# Fitting a minibinder to a helix and strand of a serine hydrolase

A glycine sits in a surface helix of the target, a serine hydrolase family protein from Mesorhizobium, leaving the backbone open where a side chain would otherwise stand. A 63-residue minibinder lays three strands across this helix and alongside a neighboring target strand. Every structure and outcome here is a model's prediction, not an experimental result.

Target sequence: MTHFIILPGSGGSGPAHWQTRWESANPAMRRFQPSSWDLPDLTDWLAALEAAVIEAPEPPVLVAHSLSCLLVAHWQKISRRPVKAALLVGVPDPTAAVFPTYGMAFAKIPEGRLRFASLVVTSTNDPYGAPDYAEARAKQWGSGLAVIGPFGHINAESGLGDWPQGFALLDGLVSES

Starting binder: SPNRRVKIRIYRPADDPEKLEGNVFEYRRDPDTGKFRLSRVYSFNSADELEAAIEFAKELAAR

This is the structural model for those sequences.
């Protein structure tokens, strides 16, 4: 049975977020547990992700949003734990004006391809990361790319509900991994 | 083509089940590993687009 680790960005993805809706509906989906959602710390978040991956009974699928997309890149350079695939939603551009100061510890993104199959998912109007940034990042990571239309930062305010399109993207990623 | 696989998926979104949506998934063979990896996803969001999406998927698979 495939296990999924939900990786929210800062703030922890509240009750209306698609990650929370997926987690509530799917017993195989559980979020990792950093010490603080509101004051992200790279060392803390790396340890929390490592702990969640260790607890998985088989190589998990990572389901990341925003800041946690950068976390995955950092984590995979320092850990040898296997991962089946990663869905990377709303990858932020550290040079964007809206990129928060507390995220700057994550901003020095390691070079190189990710060790596992992955899909970058971007909207056409994400203030944190334009489509051309997301495409360039996908090339650097060796990820596939999906552009899903004008859904902003692909969060609770995006009006996605249970986000059936996103679940189909996840299924397409996992089915060939 | 031996280096490409293409799938089409069709669904009815929960917030508007009268609307038909779907995706064309393009998988490409990674030359370093020989495994297929998801490369690109193309979306469509109406039944009127379905025939065009199918023809696009056939053309993509033939590349």
């Amino acid at each position: 049975m495939t296990h999924f680790i939900i990786l929210p960005g800062s703030g922890g993805s509240g009750p209306a977020h698609w990650q929370t809706r997926w987690e509530s509906a799917n017993p195989a989906m559980r979020r990792f547990q950093p010490s603080s959602w509101d004051l992200p710390d790279l060392t803390d978040w790396l340890a929390a992700l490592e702990a969640a991956v260790i607890e998985a009974p088989e190589p998990p699928v990572l389901v990341a949003h925003s800041l946690s997309c950068l976390l995955v890149a950092h984590w995979q350079k320092i850990s040898r734990r296997p991962v089946k695939a990663a869905l990377l939603v709303g990858v932020p551009d550290p040079t964007a004006a809206v990129f928060p100061t507390y995220g700057m510890a994550f901003a020095k993104i390691p070079e190189g391809r990710l060790r596992f199959a992955s899909l970058v998912v971007t909207s056409t109007n994400d203030p944190y990361g334009a489509p051309d940034y997301a495409e360039a990042r996908a090339k650097q990571w060796g990820s596939g790319l999906a552009v899903i239309g004008p859904f902003g930062h692909i969060n609770a305010e995006s009006g996605l509900g249970d986000w059936p399109q996103g679940f189909a993207l996840l299924d397409g990623l996992v089915s060939e991994s | 083509s031996p280096n490409r696989r293409v799938k089409i998926r069709i669904y009815r979104p929960a917030d508007d089940p009268e609307k038909l949506e779907g995706n064309v998934f393009e998988y490409r063979r990674d030359p370093d590993t020989g495994k297929f990896r998801l490369s690109r996803v193309y979306s469509f969001n109406s039944a009127d687009e379905l025939e065009a999406a199918i023809e696009f998927a056939k053309e993509l698979a033939a590349r």

The glycine is target G172. Each mutant is built on the current lead, initially the starting binder, and compared with it. Only improvements are carried forward.

## The seam between helix and strand

The first mutant combines F36Y and L38Y. Binder F36 grazes target E176, while L38, on the binder's third strand, rests against target L119 and L173. According to the prediction, this variant binds far worse than the current lead. No reliable pose emerges. Tyrosine may be too bulky for the leucine patch, but the two replacements cannot be judged separately.

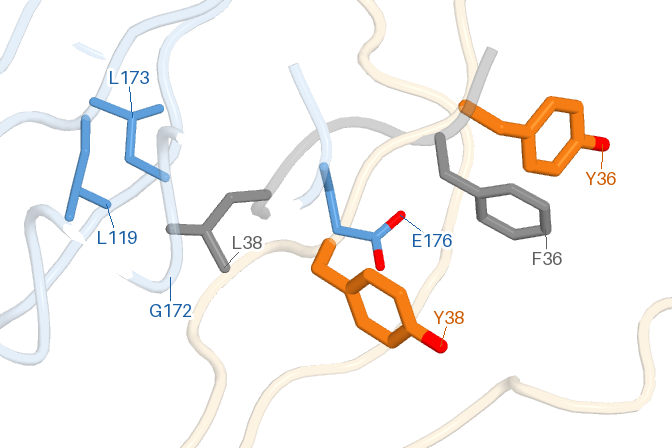
F36Y and L38Y are overlaid on the earlier pose near target L119, G172, L173 and E176, with old side chains gray, new ones orange and target residues blue. Only one of the repeated predictions is pictured each time, with dashes for its possible hydrogen bonds; the text follows the consensus of the predictions, so the two can differ.

## The face of the helix

Y27D replaces a second-strand tyrosine that lies against target G172 and E176 and hydrogen-bonds to the glycine's backbone. With Y27D in place, predicted binding is far weaker. The model cannot place the binder with confidence. Aspartate probably leaves the glycine uncovered while bringing negative charge toward target E176.

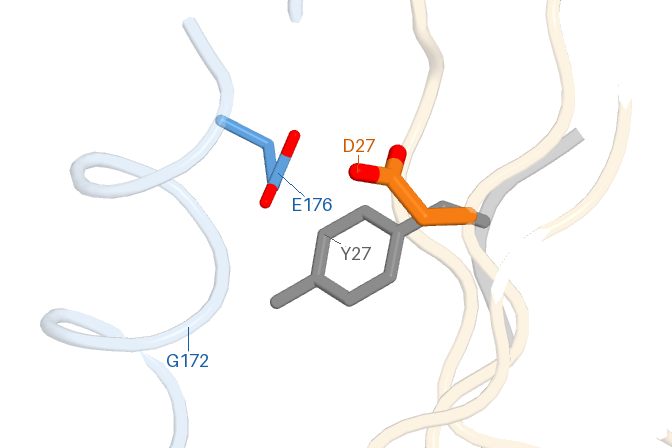
Y27D is overlaid on the earlier pose beside target G172 and E176.

N23T alters a residue on the same strand that only brushes target Q165, A168 and L169. Engineered into the current lead, it is expected to loosen binding greatly. No dependable pose results, and such faint original contacts do not explain so large a loss.

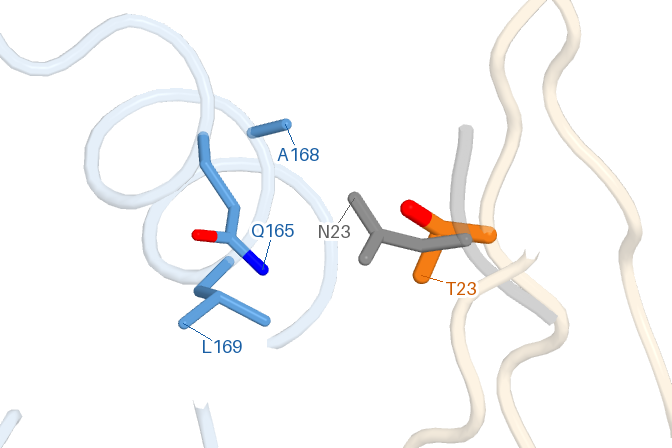
N23T appears with target Q165, A168 and L169.

F25L exchanges a second-strand ring that covers target A168, L169 and G172. Computed binding after F25L is worse than that of the current lead. Leucine reaches only G172, and binder Y27 loses its packing against that glycine. A broad ring seems better able to span this flat stretch of helix.

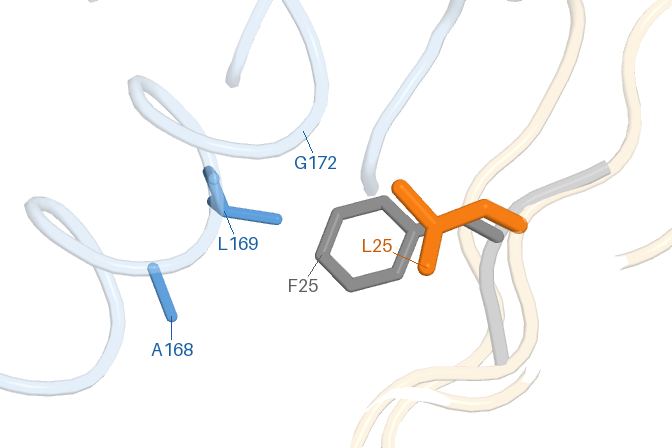
F25L is shown against target A168, L169 and G172.

## Along the binder's third strand

S43K replaces a serine that hydrogen-bonds to target Q165. According to the prediction, the variant binds about as well as the current lead. Lysine leans on Q165 instead, and binder F25 loses contact with target A168. The new packing may offset what is lost, and serine stays.

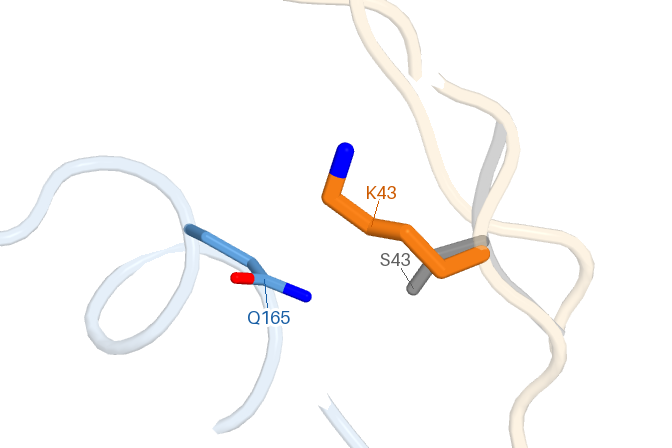
S43K sits beside target Q165.

R37Q changes an arginine lying against target A117. With R37Q in place, the target is engaged about as well in the model as by the current lead. Glutamine only skims A117, which suggests that this contact contributes little.

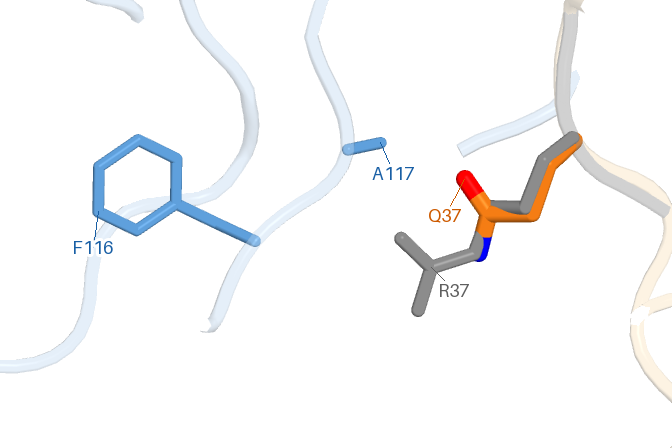
R37Q is drawn with target F116 and A117.

L38I reshapes the side chain that meets target L119 and L173. Engineered into the current lead, it tightens predicted binding and is carried forward. Isoleucine keeps both contacts and adds a backbone hydrogen bond with target G144. Elsewhere, binder R9 gains a hydrogen bond to target S175, and binder F25 loses target A168. Isoleucine branches close to the backbone and favors strands, so it may steady this edge while still fitting the hydrophobic patch.

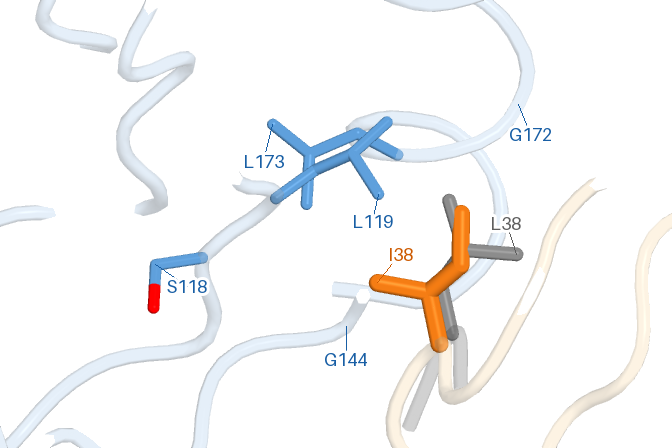
L38I appears among target S118, L119, G144, G172 and L173.

## The helix and its polar rim

R5Y and S43H come together. Binder R5, on the first strand, forms a salt bridge with target E176, and binder S43 hydrogen-bonds to target Q165. Modelled binding after the pair is worse than that of the current lead. Each new ring touches and hydrogen-bonds to its predecessor's partner, but the salt bridge is gone, as is binder K7's packing on E176. Losing the charge pair may be the cost, although histidine could also contribute.

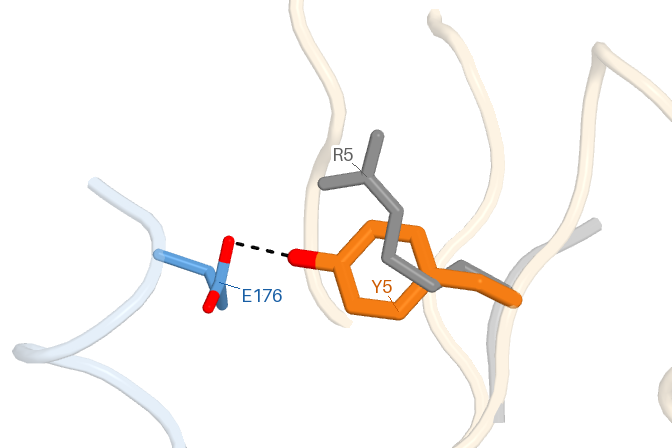
R5Y is shown next to target E176.

The next mutant pairs R9Y with F25Y. Binder R9 makes a salt bridge with target D171 and a hydrogen bond to S175, while binder F25 covers target L169 and G172. According to the prediction, the variant binds far worse than the current lead. Its placement is uncertain. Removing a salt bridge or pushing a hydroxyl into a nonpolar contact could each be responsible.

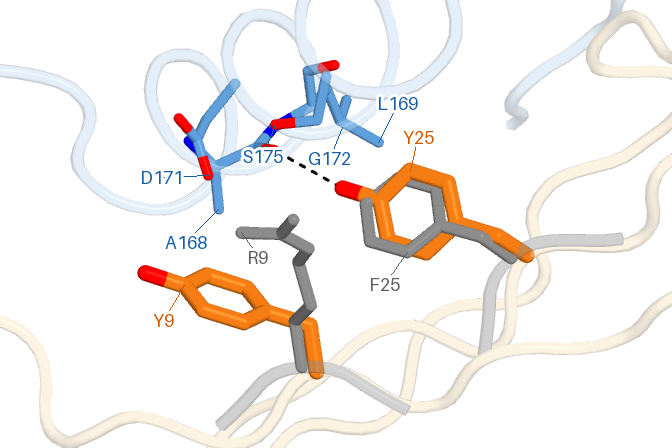
R9Y and F25Y are drawn with target A168, L169, D171, G172 and S175.

I38L and S43E change the isoleucine that contacts target L119, L173 and G144, and the serine bonded to target Q165. With both in place, the target is predicted to be engaged less well than by the current lead. Leucine keeps all three contacts, so the G144 bond does not require isoleucine. Glutamate leaves Q165 and grazes target V147, I148 and G149, while binder E21 takes up a hydrogen bond to Q165. Binder K7 loses its packing on target E176, and binder R9 its bond to target S175. Undoing the earlier gain plausibly explains some of the decline, but glutamate's share is unknown.

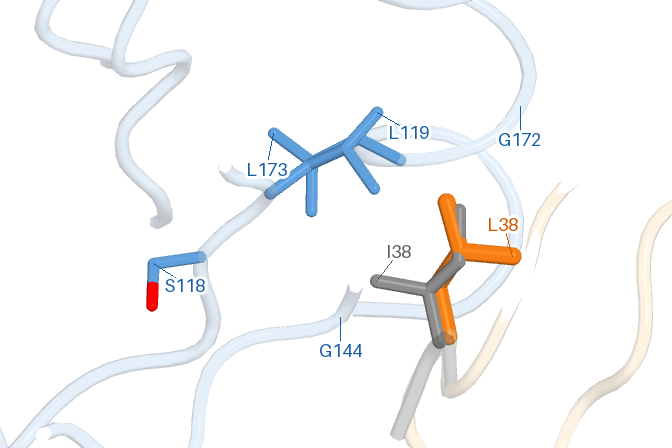
I38L appears among target S118, L119, G144, G172 and L173.

K7R is combined with F25L. Binder K7 lies along target E176 and forms a salt bridge with it, while binder F25 covers target L169 and G172. Engineered into the current lead, the pair loosens computed binding. Arginine keeps the salt bridge without the packing, and leucine again reaches only G172. Binder D30 loses its salt bridge with target R113, binder R37 comes near that like charge, and binder I38 loses its bond to target G144. The decline resembles that of F25L alone, so K7R need not be the cause.

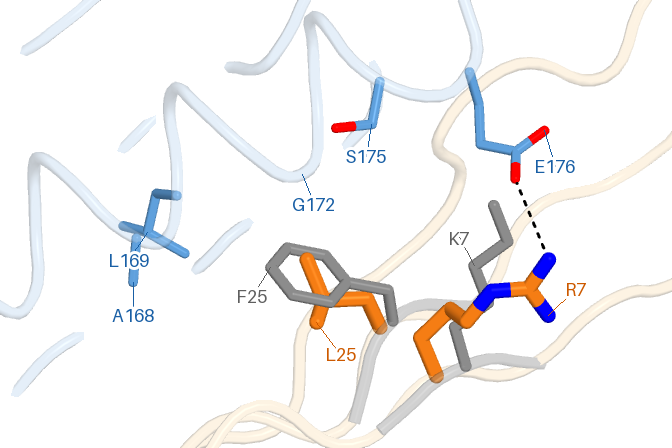
K7R and F25L are shown with target A168, L169, G172, S175 and E176.

## The strand edge and flanking loops

R40V replaces a third-strand arginine resting on target L145. Predicted binding after R40V is far worse than that of the current lead. The model settles on no trustworthy pose. Valine suits strands, but it may lack the reach of arginine's long side chain.

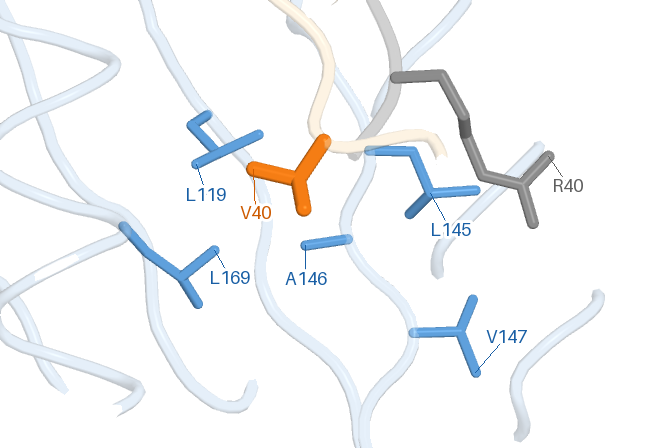
R40V is overlaid on the earlier pose near target L119, L145, A146, V147 and L169.

N45Q lengthens a loop residue with no lasting target contact. According to the prediction, the variant binds much like the current lead. Glutamine just reaches target Q165, and binder R37 approaches target R113. The position is probably too peripheral for this mild change to matter.

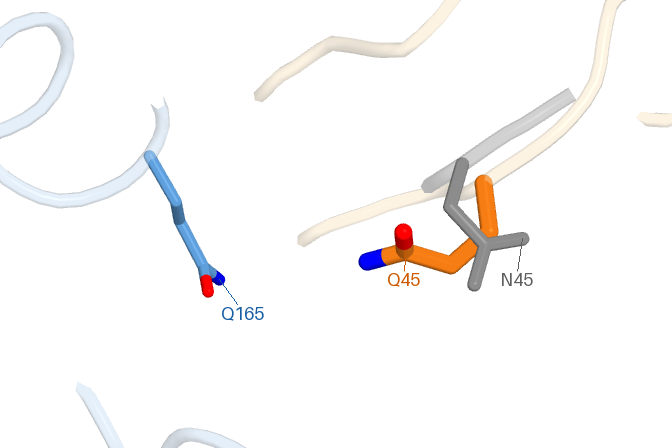
N45Q is drawn near target Q165.

S39P changes a third-strand serine whose backbone hydrogen-bonds to that of target L145. With S39P in place, the target is engaged far worse in the model. No convincing complex forms. Proline lacks an amide hydrogen and distorts strands, so it likely breaks the pairing between the two proteins.

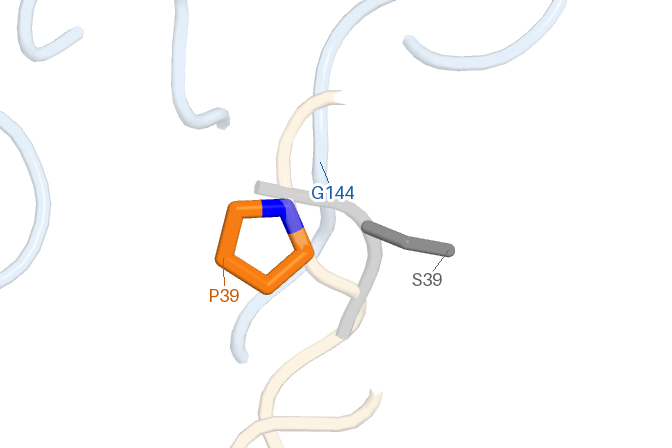
S39P is shown beside target G144.

D32K reverses the charge of a loop residue that brushes target R113. Engineered into the current lead, it roughly preserves predicted binding. Lysine sits near the positive R113, and binder D30 loses its salt bridge there, suggesting that charge pairing at this margin counts for little.

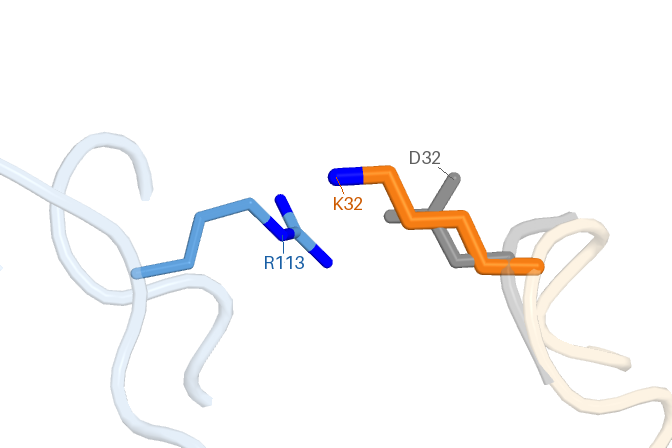
D32K appears with target R113.

## The start of the helix

N23L arrives with S39A. Binder N23 lightly touches target A168 and L169, and binder S39 pairs with the backbone of target L145. Computed binding after these replacements is better than that of the current lead, and both are carried forward. Leucine nestles against target Q165, A168 and L169, while alanine keeps the backbone bond. Binder R9 gains contact with target G172, and binder S43 loses its bond to Q165. Leucine may cover a surface that the smaller, polar asparagine and threonine cannot, although neither N23L nor S39A is tested alone.

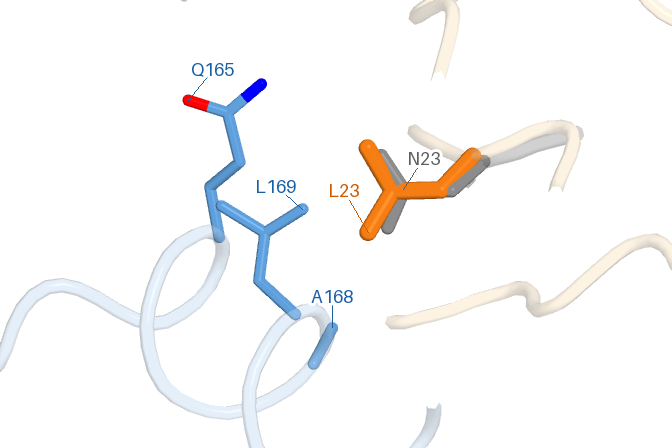
N23L is shown against target Q165, A168 and L169.

Y11M replaces a first-strand ring lying on target P164, Q165 and A168. According to the prediction, the variant binds better than the current lead, and it takes over that role. Methionine touches only Q165. Binder Y27 gains packing on target G172, while binder R9 loses target G172 and S175, and binder I38 loses its bond to target G144. A flexible side chain may let the sheet settle differently, but the contacts do not clearly explain the gain.

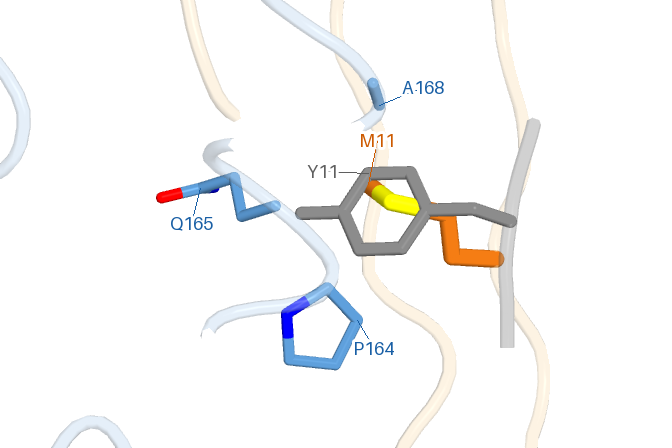
Y11M is drawn with target P164, Q165 and A168.

## The whole interface

The best design carries Y11M, N23L, L38I and S39A. It is predicted to bind far better than the starting binder, with a confidently modelled interface.

Final binder: SPNRRVKIRIMRPADDPEKLEGLVFEYRRDPDTGKFRIARVYSFNSADELEAAIEFAKELAAR

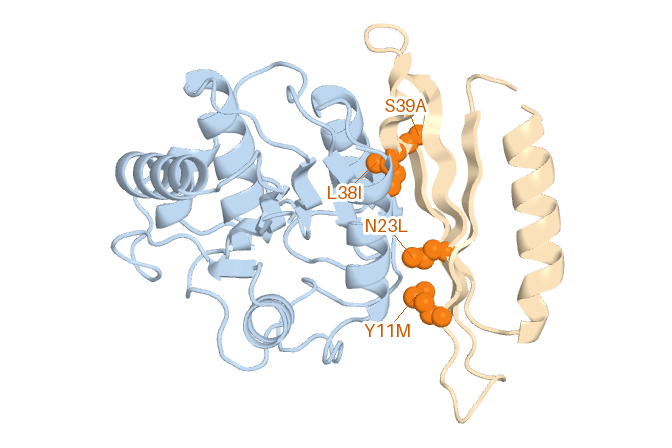
The final complex shows the target in pale blue and the binder in pale orange, with changed side chains as orange spheres.

The predictions favor a binder that extends the target's sheet and covers the adjacent helix. Binder A39 and V41 pair with the backbone of target L145, while I38 and V41 supply branched hydrophobic side chains to the nearby target leucines. Over target G172, the favored binder residues are the aromatic F25 and Y27. Toward target Q165, they are methionine at 11 and leucine at 23, the latter tested only with A39. Positive side chains at binder positions 5, 7 and 9 complement target E176 and D171.

The predictions argue against proline at binder position 39, valine at 40, threonine at 23, leucine at 25 and aspartate at 27. Tyrosines at 5, 9, 25, 36 and 38 are suspect, though each appears only in a double mutant. The single replacements tried at 32, 37, 43 and 45 make little predicted difference.